Optimizing a nanobody against IS66 family insertion sequence element accessory protein TnpB

The target is the IS66 family insertion sequence element accessory protein TnpB from *Steroidobacter*, and the binder is a nanobody (VHH). Residues are numbered sequentially along each chain as shown.

Target sequence: MMRPGAEVAVYLCVAPVDGRKQAASLALLVEQSLGRNVFEPALYVFTTRRRDRVRILYWERNGLCLWSKRLEQQQFIWPRSAPGETVTMNGRTLNALLDGFDVFSQGHRELEIRRVG

Starting nanobody, the first template: QVQLQESGGGLVQAGGSLRLSCAASGSSVSDNVMTWYRQAPGKQREWVATMASNGMKKYASSVEGRFTLSRDNAKNTVYLQMNSLKPEDTAVYYCNLFRGFRSYWGQGTQVTVSS

Structure prediction before any mutation:
């Protein structure tokens, strides 16, 4: 996966998701938990309970793609879990999160937390 | 450099029709995911419809049955045919091209539906 463009829309699911779910199951979660359609051109971001993995679901040209990154001996810094919460950010903030930085407690101005449902 | 230019907006009475165009340069509409969004004053931007590169089309429930996507690859242009327009369809309509984890946006075209 190339680095996300700085302005691409990113929707992050706050609640951890079972790491065994595949692209089709995650697409259902986009609709059910994030209140969005996977055909909306964005990056849909998930983590597992251990927070050592990030998975990014997106539609690329003619198909559904699932990208994954796992940290060795570290965890991604994730917002606190609340049912139905989604964090909206852009690709710039996502790139910082993927590099292991804390983007939630340091006042990143492009973050928006919205409860779905 | 990818550039998008929307056109075809205007003032129309409820029940009327408009056809929006999105002309692209710097990338092919047939190779990319092409999407229409709209934004009414004071509201968040709303997804309207998406055409995947293979021609598969999806519509928001609020417009399904009334709006139709099409494209003309020779003109590198995507169209949104809007029929049975309602005052609630009043918004600025934006074209989006999504490729390689990047979004490209046009400047928008105003659609105003009077009652």
């Amino acid at each position: 996966m190339m680095r996300p463009g700085a302005e691409v829309a990113v929707y992050l699911c706050v609640a951890p998701v079972d790491g065994r779910k595949q692209a089709a199951s995650l697409a259902l979660l986009v609709e059910q938990s994030l209140g969005r359609n996977v055909f909306e051109p964005a990056l849909y971001v998930f983590t597992t309970r251990r927070r050592d993995r990030v998975r990014i679901l997106y539609w690329e040209r003619n198909g559904l793609c699932l990208w994954s990154k796992r940290l060795e001996q570290q965890q991604f810094i994730w917002p606190r879990s609340a049912p139905g919460e989604t964090v909206t950010m852009n690709g710039r903030t996502l790139n910082a999160l993927l590099d292991g930085f804390d983007v939630f407690s340091q006042g990143h101005r492009e973050l928006e937390i919205r409860r779905v449902g | 450099q990818v550039q998008l230019q929307e056109s075809g907006g205007g003032l129309v009475q409820a029940g009327g029709s408009l056809r929006l165009s999105c002309a692209a340069s710097g990338s092919s509409v047939s190779d990319n995911v092409m999407t229409w969004y709209r934004q009414a004053p004071g509201k968040q931007r709303e997804w309207v419809a998406t055409m995947a590169s293979n021609g598969m089309k999806k519509y928001a429930s609020s417009v399904e049955g009334r709006f139709t996507l099409s494209r003309d690859n020779a003109k590198n242009t995507v169209y949104l045919q809007m029929n049975s327009l309602k005052p609630e369809d009043t918004a600025v309509y934006y074209c989006n091209l999504f490729r390689g984890f990047r979004s490209y946006w046009g400047q928008g075209t105003q659609v105003t539906v009077s009652s």

Both the structures and the shifts in binding described here were computed, by a structure prediction model rating the interface, and none were measured in the lab.

Step 1 made three changes to the template: N to L at position 54 in CDR2, and F to L at position 98 and R to S at position 102, both in CDR3. The triple variant was expected to be a much weaker binder, so the template stayed as it was. In the template, the binder's N54 packed against the target's N62, F98 lay against V8 and P41, and R102 rested on G5. None of the three replacements was placed reliably. One possible reason is that L98 lacks the flat aromatic ring that F98 offered to P41, but the three changes were not separated.

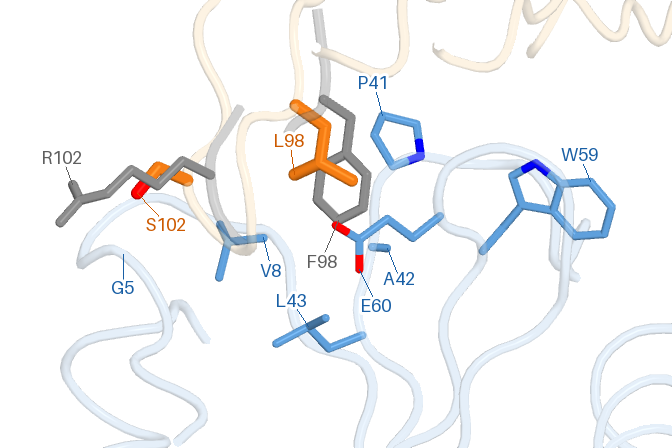
F to L at position 98 and R to S at position 102, with the old side chains in gray, the new ones in orange and the target's residues, including V8, P41 and G5, in blue. In every panel, a dashed line is a polar contact in that particular model; the text goes by what most predictions agree on, which may be fewer bonds.

Step 2 combined V to P at position 33 and T to I at position 35, both in CDR1, with F to L at position 101 in CDR3. This too was predicted to bind much more weakly, and the template was kept. Before the changes, V33 packed on the target's R61 and T35 on its P41. F101 reached M2, P4, L43 and Y58, while its backbone hydrogen-bonded with the backbone of G5. The model gave no dependable position for any of the new residues. Proline's rigidity may have disturbed CDR1, though the combined result cannot show which change did the harm.

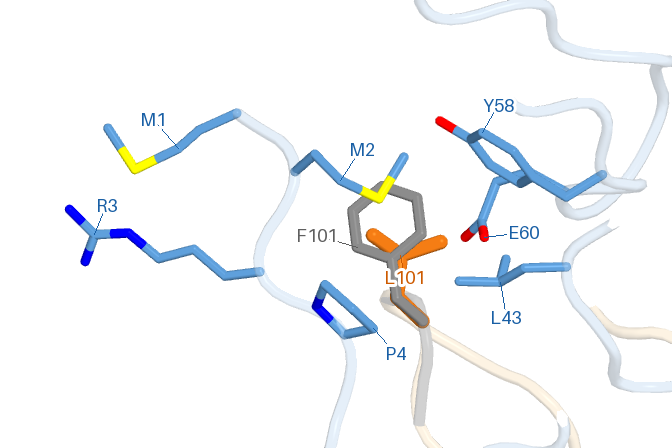
F to L at position 101, shown with the target's M2, P4, L43 and Y58.

Step 3 was a single change, G to D at position 100 in CDR3. The variant was expected to be a weaker binder and was not carried forward. G100 has no side chain, and its backbone hydrogen-bonded to the target's E60. The model was unsure where D100 would sit. Aspartate and E60 are both negatively charged, so repulsion between them is a likely reason for the loss.

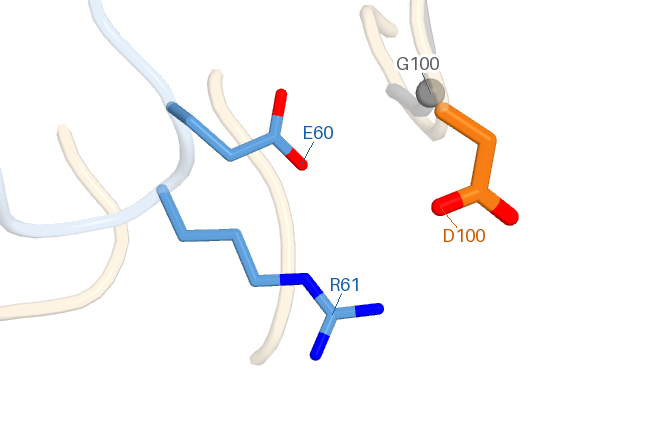
G to D at position 100, shown with the target's E60 and R61.

Step 4 brought together N to R at position 54, N to R at position 96 and F to L at position 101. The model expected a much weaker binder, and the template did not change. N54 had packed on the target's N62, N96 in CDR3 had made only slight contact with P41, and F101 had filled the space by M2, P4, L43 and Y58. All three new side chains were left without a trustworthy placement. Two added positive charges near a surface that already holds the target's R61 may have been unhelpful, but the result belongs to the set as a whole.

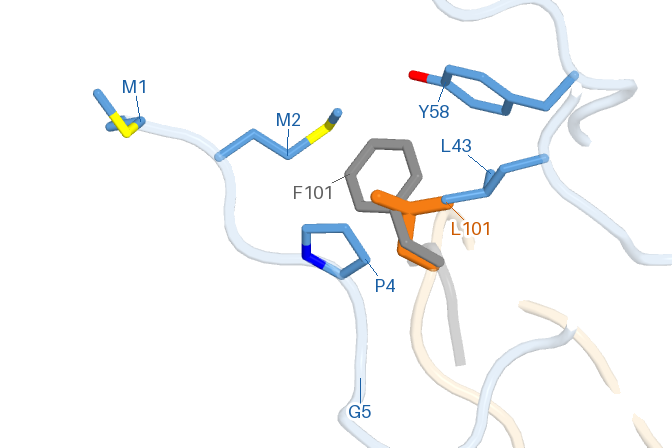
F to L at position 101, shown with the target's P4, G5, L43 and Y58.

Step 5 joined T to N at position 35, N to Y at position 54 and F to L at position 101. The outcome was a weaker predicted binder, and the template was retained. The starting contacts were T35 on the target's P41, N54 on N62, and F101 on M2, P4, L43 and Y58. The replacements could not be positioned with confidence. Leucine is smaller than phenylalanine and has no ring, which may have left the area around L43 and Y58 less well filled. The other two changes could equally have contributed.

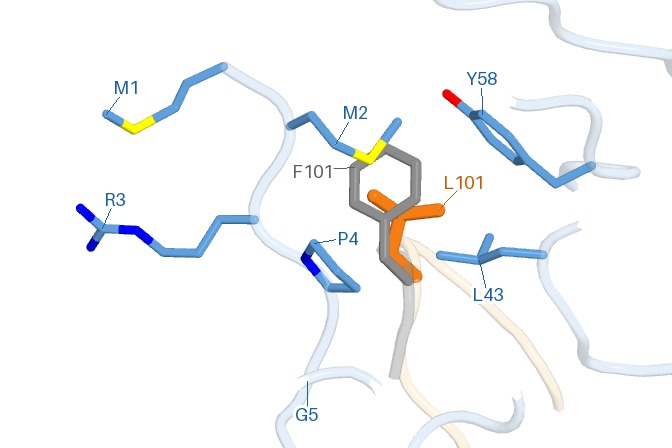
F to L at position 101, shown with the target's M2, P4, L43 and Y58.

Step 6 changed S to I at position 53 in CDR2. Binding was predicted to be much weaker, so S53 remained in the template. This serine was closely engaged with the target's R61: its backbone and its side chain each hydrogen-bonded to the R61 backbone, and it packed against the same residue. I53 had no reliable pose. The probable reason is that isoleucine's side chain is purely hydrocarbon and cannot replace the hydrogen bond made by the serine hydroxyl.

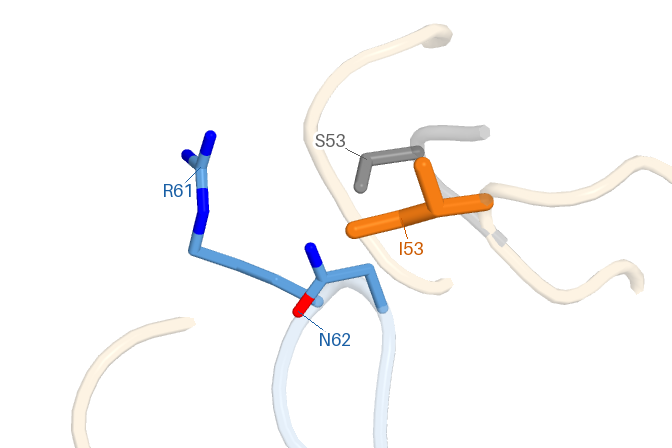
S to I at position 53, shown with the target's R61 and N62.

Step 7 changed G to P at position 100. The variant was expected to be a much weaker binder, and the template kept its glycine. As before, the contact at stake was the hydrogen bond from the G100 backbone to the target's E60. The model did not settle on a position for P100. Glycine is the most flexible residue and proline the most rigid, so the loop may no longer have been able to take the shape this contact needs.

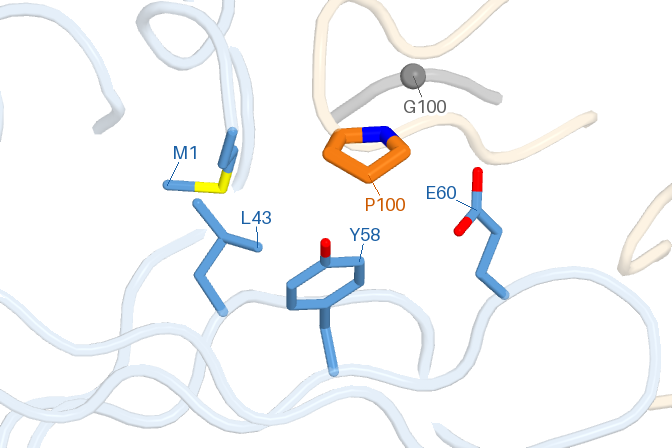
G to P at position 100, shown with the target's L43, Y58 and E60.

Step 8 changed V to T at position 33. It was predicted to give a weaker binder, and V33 stayed. V33 packed on the target's R61, whereas T33 had no well-defined place. The two residues are close in size, but threonine exchanges a methyl group for a hydroxyl, which may have reduced nonpolar packing without adding any reach.

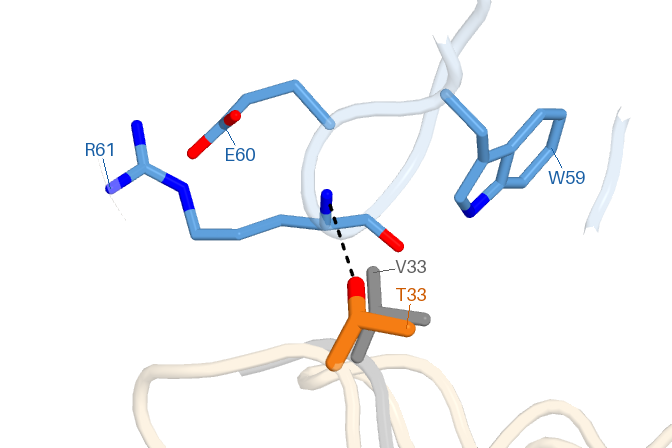
V to T at position 33, shown with the target's W59, E60 and R61.

Step 9 changed F to Q at position 98. A much weaker binder was predicted, and F98 was kept. The phenylalanine lay against the target's V8 and P41, both nonpolar. Q98 was not placed with any certainty. Glutamine is polar and has no ring, so it is probably a poor match for that greasy patch.

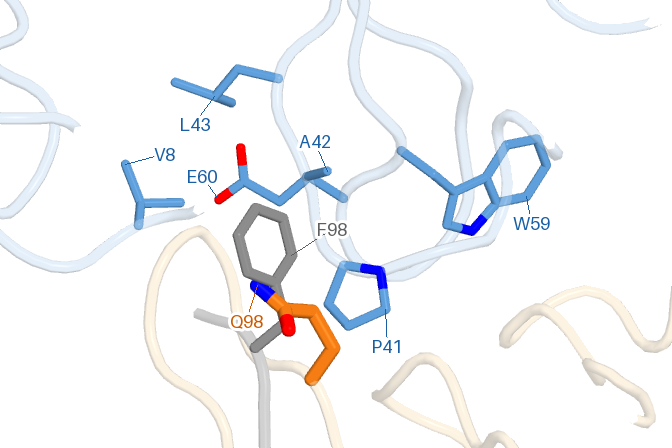
F to Q at position 98, shown with the target's V8, P41, A42 and W59.

Step 10 changed T to V at position 35. The model expected the variant to bind more weakly, so the template retained T35. Its one listed contact was packing on the target's P41, and V35 had no confident placement. Valine is about the same size and would seem able to pack on a proline, so the contacts do not explain the loss.

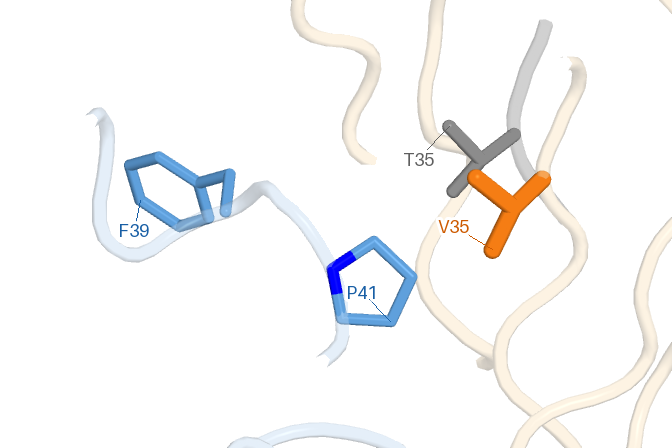
T to V at position 35, shown with the target's F39 and P41.

Step 11 changed N to V at position 96. This was expected to be a weaker binder, and N96 stayed. The asparagine made only slight contact with the target's P41, and V96 could not be placed dependably. With so little contact to lose, the interface offers no clear reason for the result.

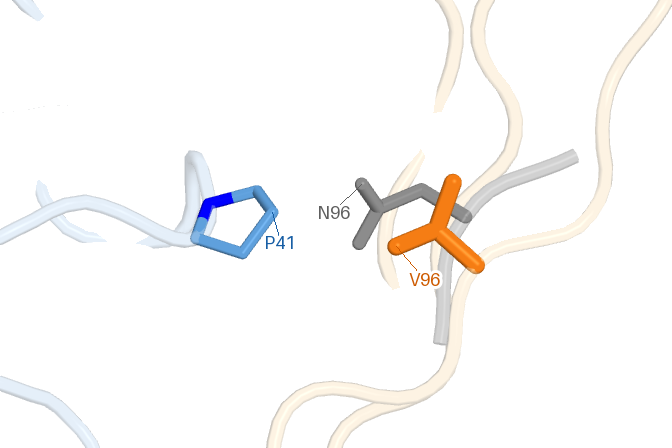
N to V at position 96, shown with the target's P41.

Step 12 changed A to P at position 52 in CDR2. The variant was expected to be a stronger binder and became the new template, carrying P52 forward. A52 had packed on the target's W59, while P52 only grazed R61 and N62. Direct contact therefore shrank as the prediction improved, and the contacts do not account for the gain.

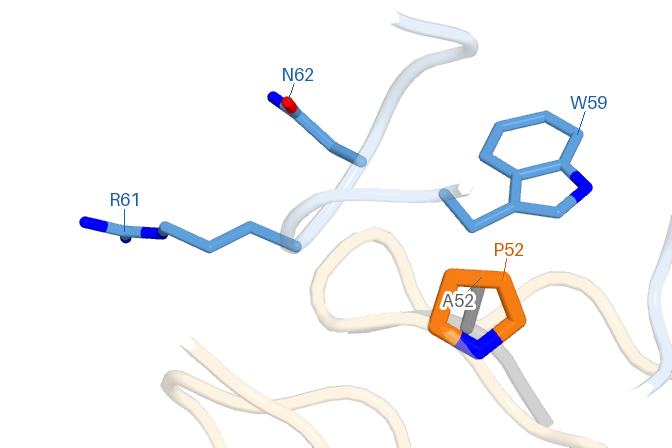
A to P at position 52, shown with the target's W59, R61 and N62.

Step 13 changed V to Y at position 33, on the template with P52. It was predicted to be a much stronger binder, and Y33 joined the template. Where V33 had packed only on the target's R61, Y33 packed on F39, P41, W59 and R61, and its side chain hydrogen-bonded to W59 and to the backbone of F39. Elsewhere, the binder's W47 gained packing on F39, and R99 formed a salt bridge with E60. In exchange, T50 lost its hydrogen bond to the F39 backbone, and M56 lost its packing on W59. The likely reason for the gain is that tyrosine combines a broad aromatic ring with a hydroxyl, which suits a surface of aromatic residues and proline.

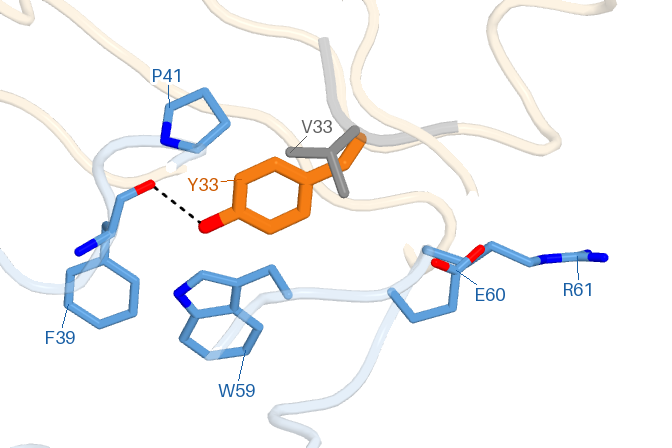
V to Y at position 33, shown with the target's F39, P41, W59 and R61.

Step 14 changed F to M at position 101. The variant was expected to be a weaker binder, so the template held on to F101. In this template F101 packed on the target's M2, R3 and Y58. M101 was placed confidently and reached P4, L43, I56, Y58 and W67, keeping the backbone hydrogen bond with G5. However, the binder's R99 lost both its salt bridge with E60 and its packing on R61. That lost charge pairing may have outweighed the better-buried methionine.

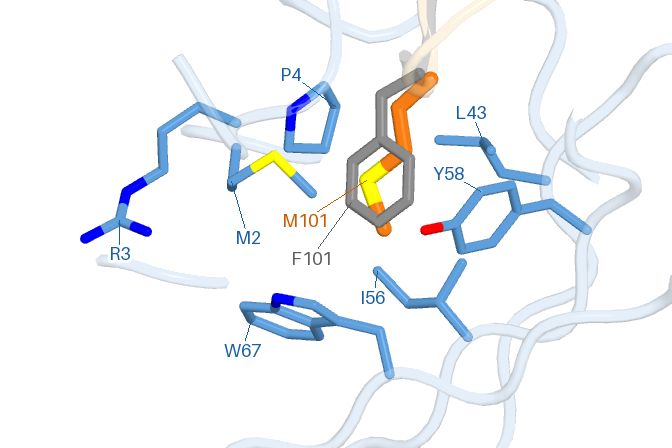
F to M at position 101, shown with the target's P4, L43, I56, Y58 and W67.

Step 15 changed G to D at position 100, now on the template with P52 and Y33. It was predicted to bind much more weakly and was dropped. G100 still hydrogen-bonded through its backbone to the target's E60, and D100 again had no reliable pose. Like charges facing each other, D100 and E60, remain the plausible reason.

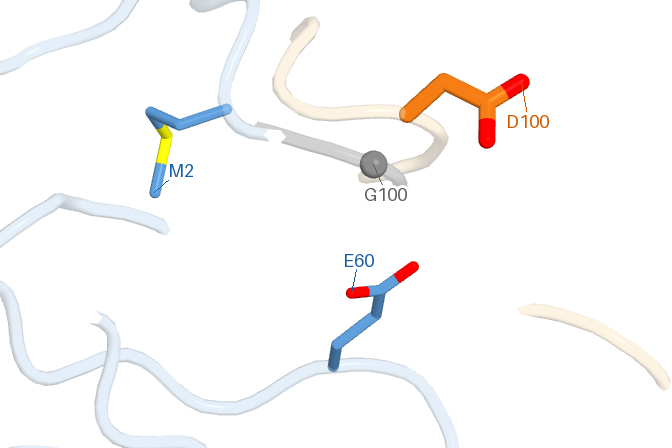
G to D at position 100, shown with the target's M2 and E60.

Step 16 combined D to S at position 31 in CDR1, N to F at position 54 and R to K at position 99 in CDR3. The set was expected to be a much weaker binder, and the template was unchanged. D31 had formed a salt bridge and a backbone hydrogen bond with the target's R61. N54 had packed on N62, and R99 had paired with E60 while packing on R61. None of the new side chains was positioned reliably. Serine has no charge to pair with R61, which may be part of the loss, but no change was tested alone here.

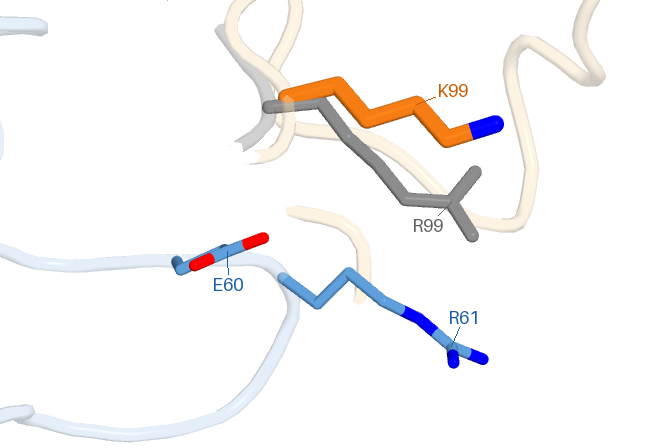
R to K at position 99, shown with the target's E60 and R61.

Step 17 changed F to M at position 98. A much weaker binder was predicted, and F98 was kept. By this stage the phenylalanine packed on the target's V8, P41, A42 and W59, whereas M98 was not confidently placed. Methionine is nonpolar but not aromatic, so the ring itself probably matters here.

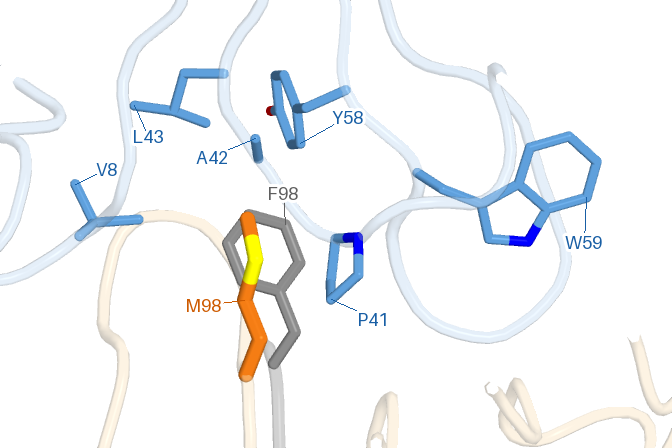
F to M at position 98, shown with the target's V8, P41, A42 and W59.

Step 18 changed Y to G at position 33. The result was a much weaker predicted binder, and Y33 stayed in the template. Glycine has no side chain, so it could supply neither the packing on the target's F39, P41, W59 and R61 nor the side-chain hydrogen bonds to W59 and the F39 backbone. That is the likely reason for the loss.

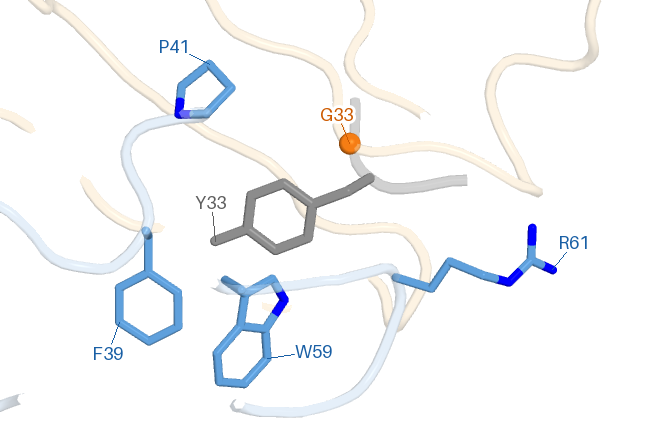
Y to G at position 33, shown with the target's F39, P41, W59 and R61.

Step 19 combined P to A at position 52, M to F at position 56 in CDR2 and F to M at position 101. It was expected to be a stronger binder, and all three changes entered the template. A52 touched the target's R61 and N62 as lightly as P52 had. M56 had no steady contact, while F56 packed on F39. M101 moved from the M2, R3 and Y58 contacts of F101 to P4, L43, I56, Y58 and W67, and kept its backbone hydrogen bond with G5. S53 gained a side-chain hydrogen bond to the R61 backbone, and W47 lost its packing on E40. Unlike in step 14, R99 kept its salt bridge with E60, which may be why M101 was tolerated. The gain cannot be credited to any one change.

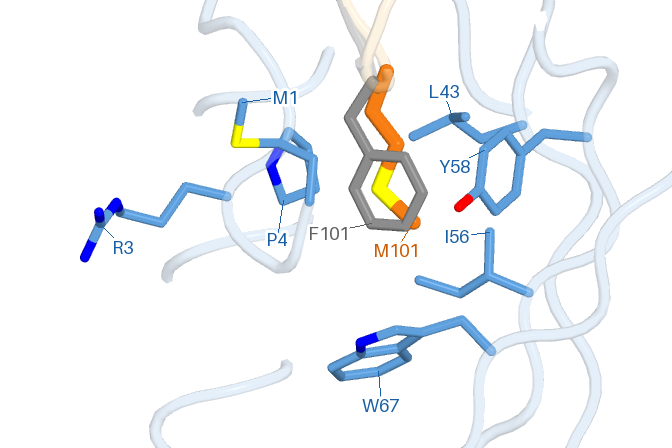
F to M at position 101, shown with the target's P4, L43, I56, Y58 and W67.

The design from step 19 was the best overall, and was predicted to be a much stronger binder than the starting nanobody. It differs from the start by Y33, F56 and M101, with position 52 back to alanine.

Final nanobody: QVQLQESGGGLVQAGGSLRLSCAASGSSVSDNYMTWYRQAPGKQREWVATMASNGFKKYASSVEGRFTLSRDNAKNTVYLQMNSLKPEDTAVYYCNLFRGMRSYWGQGTQVTVSS

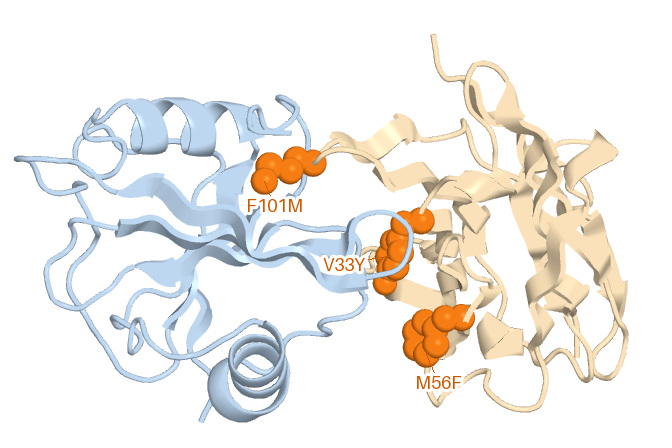
The whole final complex, with the target in pale blue, the binder in pale orange and the side chains that differ from the start as orange spheres.

For this target, the predictions favor a binder that covers the F39, P41 and W59 surface with aromatic side chains. Position 33 favors tyrosine, which packs and hydrogen-bonds there; threonine and glycine each lost when tried alone. Position 98 favors phenylalanine, since glutamine and methionine both lost alone, as did a set containing leucine. F56 adds packing on F39, but it was tested only in a combination.

Around the target's R61 and E60, the predictions favor small or charged residues that fit closely. S53 should keep its hydroxyl, and G100 should stay glycine: aspartate lost on two templates, and proline lost as well. R99 pairs with E60 and D31 sits by R61, so keeping both charges looks sensible, although they were changed only together.

At position 101, the pocket formed by P4, L43, I56, Y58 and W67 accepts methionine, but only with the right surroundings, because the same change lost alone and won in a set. Leucine appeared there only in losing sets. Position 52 is also unsettled, as proline helped early and alanine returned in a winning set. T35 and N96 are best left alone, though their contacts do not show why. N54 was replaced only in losing sets, so keeping it is the cautious choice. Above all, the predictions advise against a negative charge facing E60, a rigid residue at position 100, and polar or ringless side chains at position 98.